A lone tryptophan, set in the aromatic-rich C-terminal tail, marked one edge of the binding site on the phage gp6-like head-tail connector protein from Acuticoccus. The starting design was a 91-residue helical minibinder. All structures and binding effects described here came from computation, and none was measured experimentally.

Target sequence: MLVTLEEVKAHLRIDHNEDDTDLNGIIAAATAIALGFTGDPTLTDLDPVPADLRYAILVGVAHMFDHAGETGLDPRDAMAPFLAPYRKWSF

Starting binder sequence: SKRDELLDKLKDIMEKVLDIYDDFEDIFKDKEDDESKLALISQIDKTIEAIEIVLENNSFSDAILELVKEVLENSLAHLKELRDILIAAIN

Predicted complex (target, then binder):
């Protein structure tokens, strides 16, 4: 587990459980985006998992949660600066 | 707030880190000259200094801010690695 519901709720300053189902779905989506961006699934095998990857996921969750219901919701621009060092190179 | 100011500084720094990684890719993809490598080294040095100032002048007192501190420390290591690669590539 790269990022927990508890960490997300602390980051967003949420102190109730009413959004837990939505947050868990958003966490799963942001996690998939981050891993896809890096192109390296072995990053999840690290102990500890890189802070950059974990923070990128928190940023993506915050973006998607704040813009829920908006057309064209895509957190990648917000997440990319934190994922840049882990990006698969094509040269 | 101090937390919001620190998170804004982190965002600004990581956008520069993304730009550095993009420029690094271009240098080796396009086989750019030593003047381009030296310019990127200078940009890396300025970004390292900015990170060091944030780390020195702020306290990281909660779990999210500790994560931010780790992201900044990882960024220093990554930038120093890129700097070493660029220096080694100069004739």
């Amino acid at each position: 587990m790269l990022v927990t519901l508890e960490e997300v709720k602390a980051h967003l300053r949420i102190d109730h459980n009413e959004d837990d189902t939505d947050l868990n779905g958003i966490i799963a989506a942001a996690t998939a985006i981050a891993l896809g961006f890096t192109g390296d699934p072995t990053l999840t095998d690290l102990d500890p998992v890189p802070a950059d990857l974990r923070y990128a996921i928190l940023v993506g969750v915050a973006h998607m949660f704040d813009h829920a219901g908006e057309t064209g919701l895509d957190p990648r621009d917000a997440m990319a600066p934190f994922l840049a060092p882990y990006r698969k190179w094509s040269f | 707030s101090k937390r919001d100011e620190l998170l804004d500084k982190l965002k600004d720094i990581m956008e520069k880190v993304l730009d550095i990684y993009d420029d690094f890719e271009d240098i080796f993809k396009d086989k750019e000259d030593d003047e381009s490598k030296l310019a990127l080294i200078s940009q890396i040095d300025k970004t390292i200094e900015a990170i060091e100032i944030v780390l020195e002048n702020n306290s990281f007192s909660d779990a999210i801010l500790e994560l931010v501190k780790e992201v900044l420390e990882n960024s220093l290591a990554h930038l120093k690695e890129l700097r070493d690669i660029l220096i080694a590539a100069i004739n």

Every mutation was made in the binder. Each candidate was built from and compared with the reference, the best design up to that point.

## Candidate 1: M14L

Binder Met14, in helix 1, lay against target Pro81 and Phe82. Replacing it with leucine was predicted to diminish binding sharply. The complex could not be modelled with confidence, so no new contacts could be read. Leucine is also hydrophobic, but its shorter, branched shape may have fitted poorly.

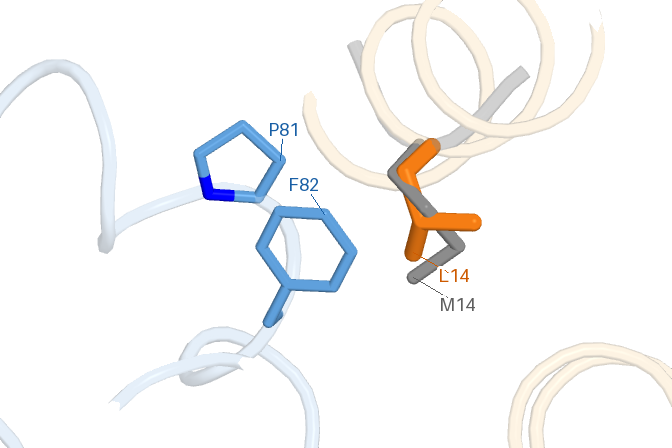
M14L beside target Pro81 and Phe82, with the old side chain gray, the new one orange and target residues blue. Here and below, any dashes link polar atoms that lie close in one sampled model; a bond that most other predictions lack is treated as absent in the text.

## Candidate 2: D4G

Asp4, near the start of binder helix 1, formed a salt bridge with target Arg13. Glycine here was predicted to diminish binding. It made no lasting contact with the target, and losing the charge pair was the likely cost.

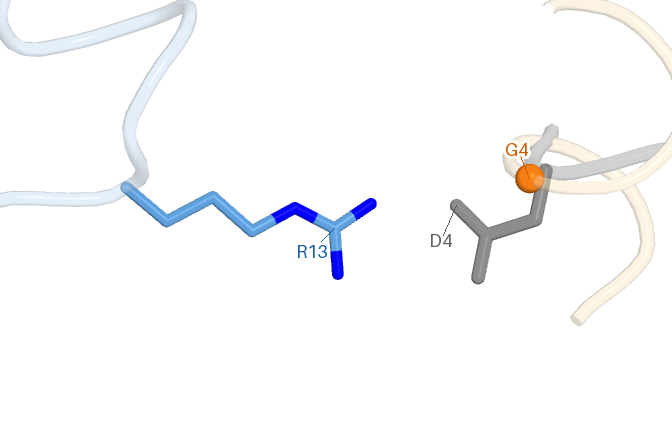
D4G with target Arg13.

## Candidate 3: M14F

Phenylalanine replaced binder Met14 at its contact with target Pro81 and Phe82. The model predicted that this would greatly diminish binding. No reliable binding mode emerged, perhaps because a rigid ring could not follow the path of methionine's flexible chain.

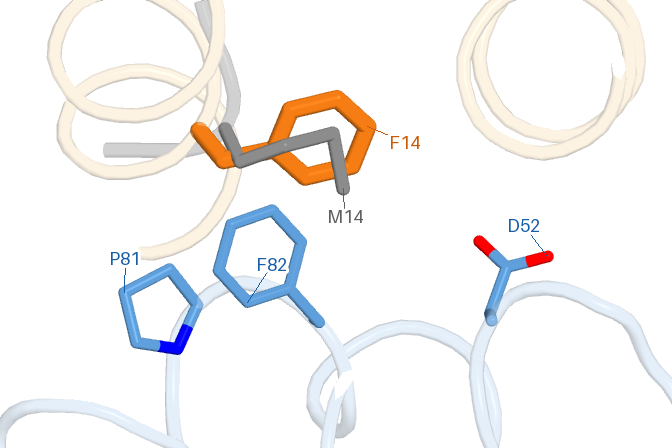
M14F with target Asp52, Pro81 and Phe82.

## Candidate 4: R3G

Arg3 of binder helix 1 sat close to the similarly charged target Arg13. With glycine in its place, predicted binding was essentially unchanged. Gly3 had no persistent contact, and binder Leu67 lost its packing on target Arg54. Any relief from charge repulsion was apparently small or offset.

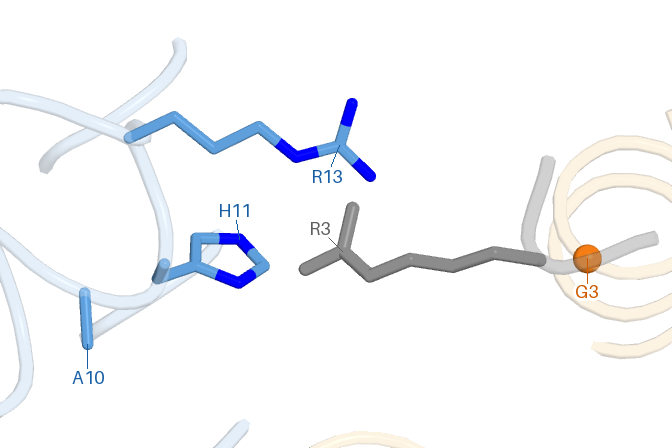
R3G with target Ala10, His11 and Arg13.

## Candidate 5: M14Y, V17W, K29I

In binder helix 1, Met14 rested on target Pro81 and Phe82, Val17 grazed Pro85, and Lys29 grazed Phe91. Together, the mutations were predicted to diminish binding severely. The binder's placement became uncertain. Tyr14 was a suspect given the phenylalanine result, but its effect could not be separated from the others.

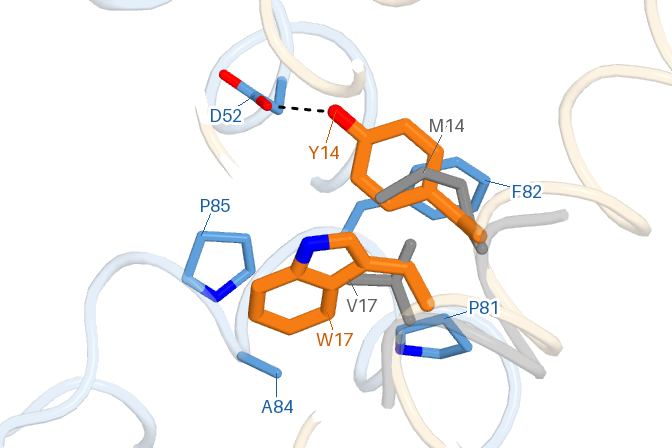
M14Y and V17W with target Asp52, Pro81, Phe82, Ala84 and Pro85.

## Candidate 6: E25H

Glu25, in binder helix 1, packed against target Trp89 and Phe91 and hydrogen-bonded to Ser90. Histidine left predicted binding about level. His25 kept both aromatic contacts and hydrogen-bonded to Trp89 instead. That may have balanced losses elsewhere: binder Leu18 left target Ala84, binder Tyr21 left Trp89, and binder Asp22 lost its salt bridge to Arg87.

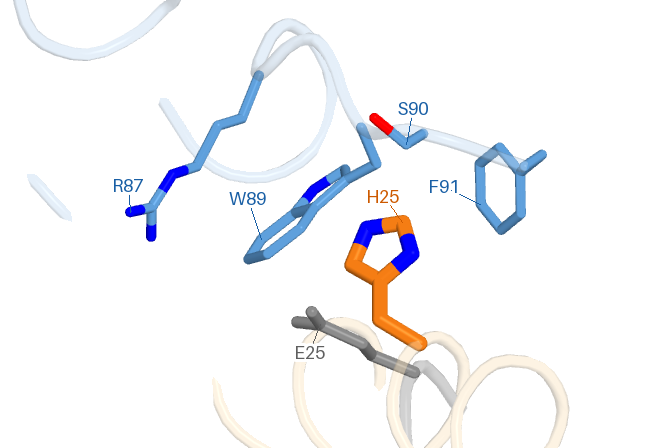
E25H with target Arg87, Trp89, Ser90 and Phe91.

## Candidate 7: M14K

Binder Met14, the partner of target Pro81 and Phe82, became lysine. The mutation was predicted to boost binding, and this candidate became the reference. Lys14 retained both contacts and added a salt bridge to target Asp52. Binder Glu25 also gained a hydrogen bond to the target Ser90 backbone, and binder His78 packed on target Tyr86. Lysine's unbranched chain probably stood in for methionine while delivering a complementary charge.

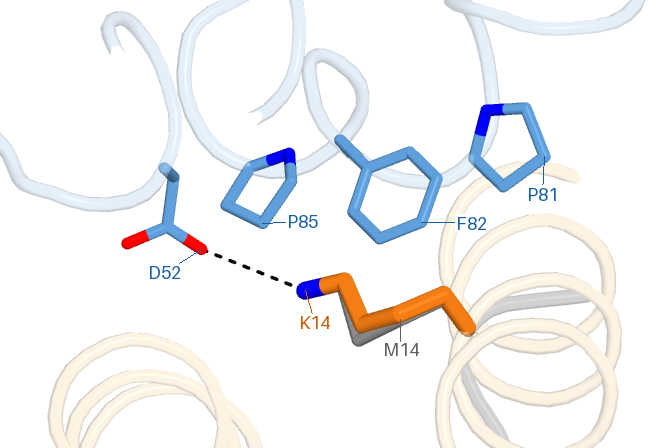
M14K with target Asp52, Pro81, Phe82 and Pro85.

## Candidate 8: K29E

In the new reference, Lys29 of binder helix 1 leaned on target Phe91. Reversing its charge was predicted to diminish binding. Glu29 made no stable contact, and binder Glu25 lost its Ser90 hydrogen bonds and Phe91 packing. Repulsion between the two glutamates, one helical turn apart, may have unsettled this end of the interface.

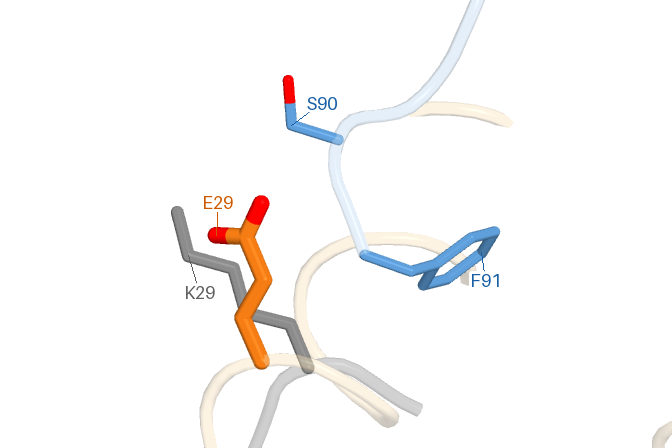
K29E with target Ser90 and Phe91.

## Candidate 9: L7E, K14M, L18H

Along binder helix 1, Leu7 only brushed target His11 and Tyr55, Lys14 contacted Asp52, Pro81 and Phe82, and Leu18 covered Ala80, Pro81 and Ala84. The combination was predicted to boost binding and became the reference, carrying forward Glu7 and His18 and restoring Met14.

Glu7 hydrogen-bonded to target His11 and Tyr55 and packed on the tyrosine. Binder Arg3 now lay against His11 and hydrogen-bonded to the backbone of target Ala10 and His11. Met14 and His18 preserved the earlier packing, although the Asp52 salt bridge and binder Glu15's packing on Pro81 were lost. The polar network around Glu7 was a plausible source of the gain, but no mutation was isolated.

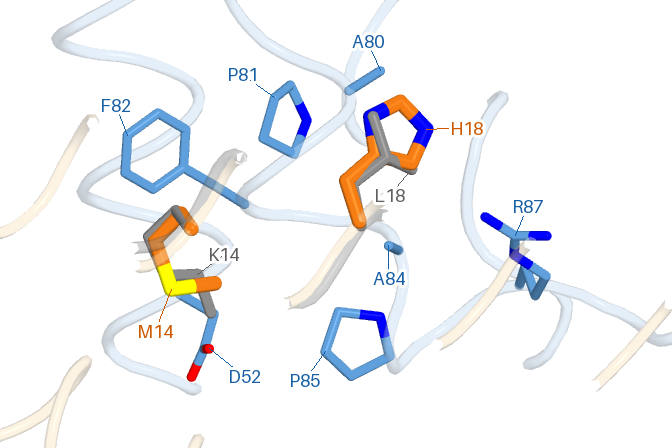
L18H and K14M with target Asp52, Ala80, Pro81, Phe82, Ala84, Pro85 and Arg87.

## Candidate 10: E15K

Glu15 of binder helix 1 was only in glancing contact with target Pro81. Lysine made no appreciable difference to predicted binding. Its contact was equally marginal, suggesting that charge mattered little at this peripheral position.

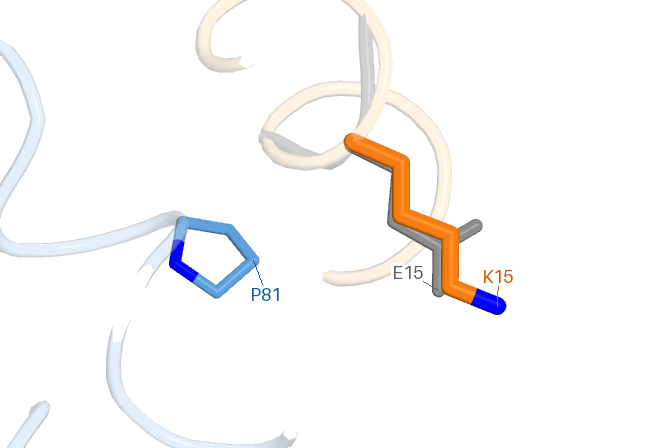
E15K with target Pro81.

## Candidate 11: E15L, E25V, E70Y

Binder Glu15 skimmed target Pro81, and Glu70, in helix 3, packed on Ala51. Binder Glu25 by now had a salt bridge to target Arg87, hydrogen bonds to Ser90, and packing across Trp89, Ser90 and Phe91. Replacing all three was predicted to diminish binding substantially.

Val25 kept only Trp89, while Leu15 and Tyr70 hardly reached their target neighbors. Binder His18 also lost Ala84, and binder Phe24 lost Phe91. Short, nonpolar valine could not reproduce the Glu25 network, a likely contributor, though the other mutations may have shared the cost.

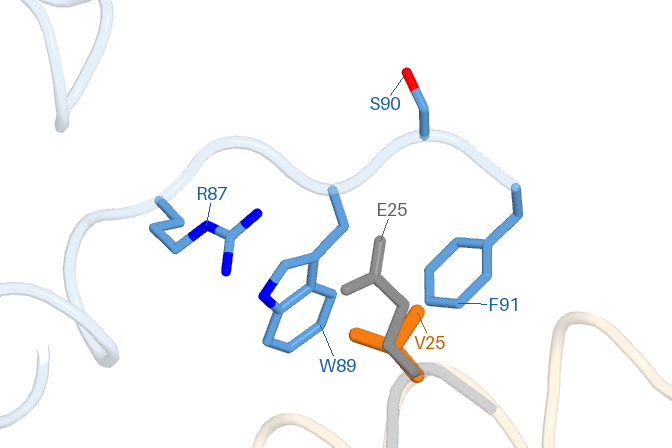
E25V with target Arg87, Trp89, Ser90 and Phe91.

## Candidate 12: L10F

Leu10, in binder helix 1, nestled against target Tyr55 and Phe82. Phenylalanine was predicted to diminish binding by a wide margin. Phe10 touched the same residues, but binder Arg3 lost its hydrogen bonds and packing at target Ala10 and His11. The larger ring may have displaced the start of the helix.

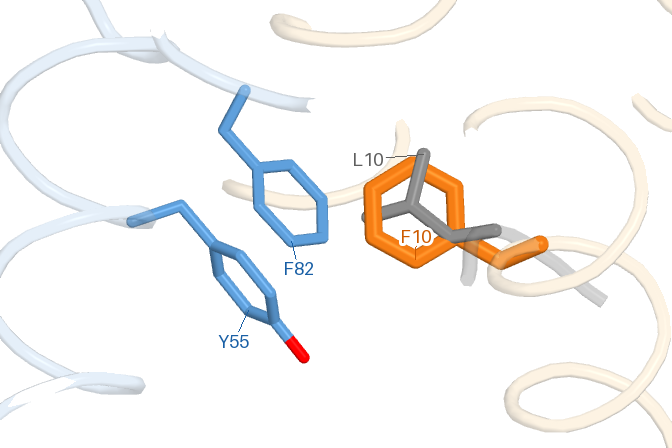
L10F with target Tyr55 and Phe82.

## Candidate 13: D84K

Asp84, in binder helix 3, had no regular target partner. Predicted binding held steady with lysine, which also stayed clear of the target and probably had little means of affecting it.

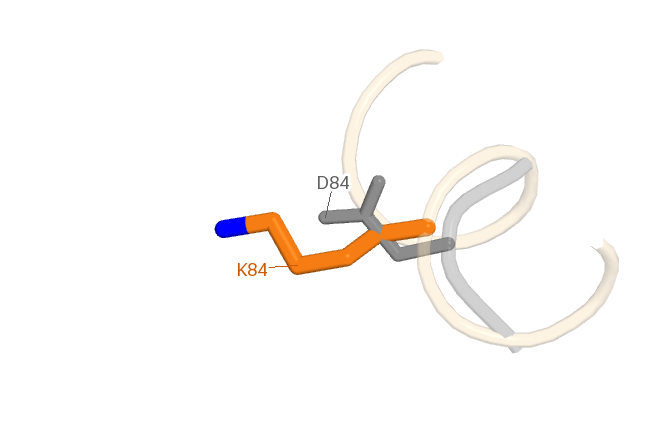
D84K, with no target residue near enough to draw.

## Candidate 14: S61K

Ser61 occupied a binder loop and made no sustained target contact. Lysine was predicted to leave binding much as it was. It found no partner either, consistent with a position outside the interface.

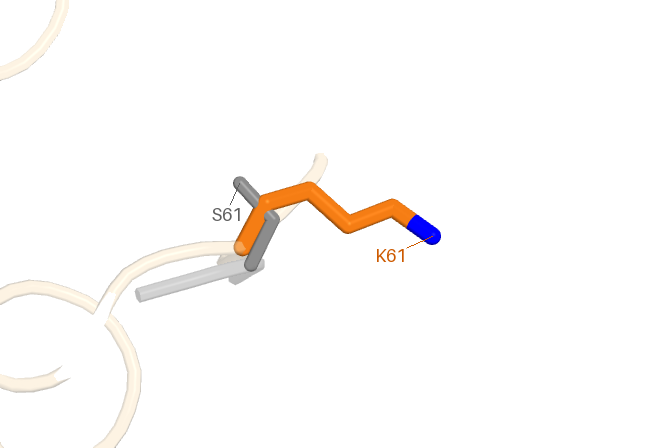
S61K, with no target residue close enough to appear.

## Candidate 15: L38I, N57K, E66K

Binder Leu38 and Asn57, in helix 2, and Glu66, in helix 3, all lacked stable target contacts. The mutations were jointly neutral for predicted binding. None of the new side chains engaged the target, which probably explained the tolerance.

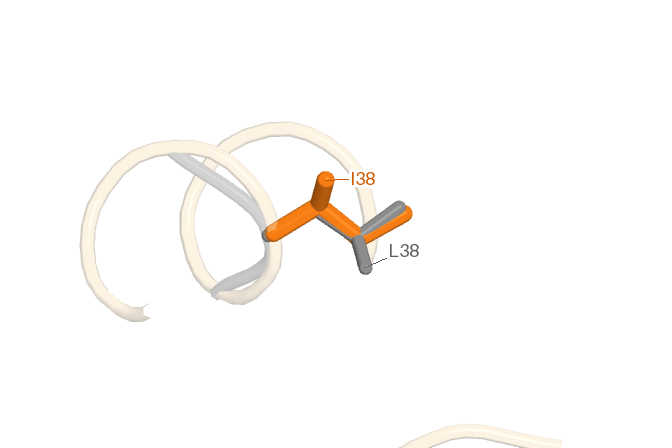
L38I, with no target residue within drawing range.

## Candidate 16: R3W, L10W, H18M

In binder helix 1, Arg3 held target Ala10 and His11, Leu10 met Tyr55 and Phe82, and His18 covered Ala80, Pro81 and Ala84. This set was predicted to diminish binding drastically. No trustworthy arrangement of the complex was obtained. Crowding by Trp10 would agree with L10F, but Trp3 also removed a hydrogen-bonding arginine, and the individual effects remained unresolved.

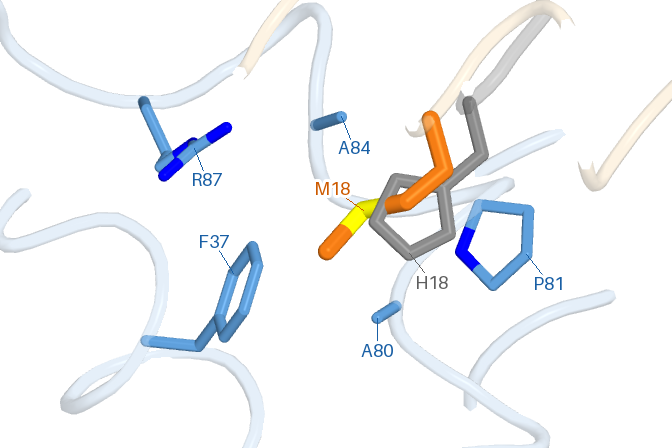
H18M with target Phe37, Ala80, Pro81, Ala84 and Arg87.

## The best design

Candidate 9 was the best overall, differing from the start only by L7E and L18H. Its interface was modelled confidently, and its predicted binding was far better than the starting design's.

Final binder sequence: SKRDELEDKLKDIMEKVHDIYDDFEDIFKDKEDDESKLALISQIDKTIEAIEIVLENNSFSDAILELVKEVLENSLAHLKELRDILIAAIN

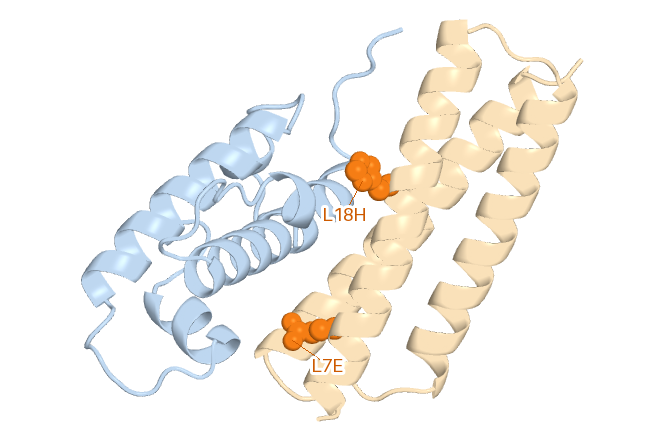
The whole final complex, with the target pale blue, the binder pale orange and side chains that differ from the start as orange spheres.

## What the target favored

The predictions favored a closely fitted hydrophobic center on binder helix 1: leucine at 10 against target Tyr55 and Phe82, and a long, unbranched methionine or lysine at 14 against Pro81 and Phe82. Lysine could also reach target Asp52. Leucine or histidine at 18 covered target Ala80, Pro81 and Ala84.

Polar contacts flanked this center. At one end, binder Asp4 paired with target Arg13, while binder Arg3 and Glu7 engaged Ala10, His11 and Tyr55. At the other, binder Asp22 and Glu25 met target Arg87, with Glu25 also bonding to Ser90; histidine was tolerated at 25 in the starting design. Binder Tyr21, Phe24 and Phe28 supplied aromatic packing around target Trp89 and Phe91. On helix 3, binder Ile64, Leu67, Val68 and Val71 provided hydrophobic contacts, Asn74 hydrogen-bonded to target Asp52, and His78 lay on Pro85 and Tyr86, although these positions were not varied.

The predictions disfavored aromatic rings at binder positions 10 and 14, leucine at 14, removal of the acid at 4, glutamate at 29 and, less certainly, valine at 25. Mutations away from the interface offered no predicted gain.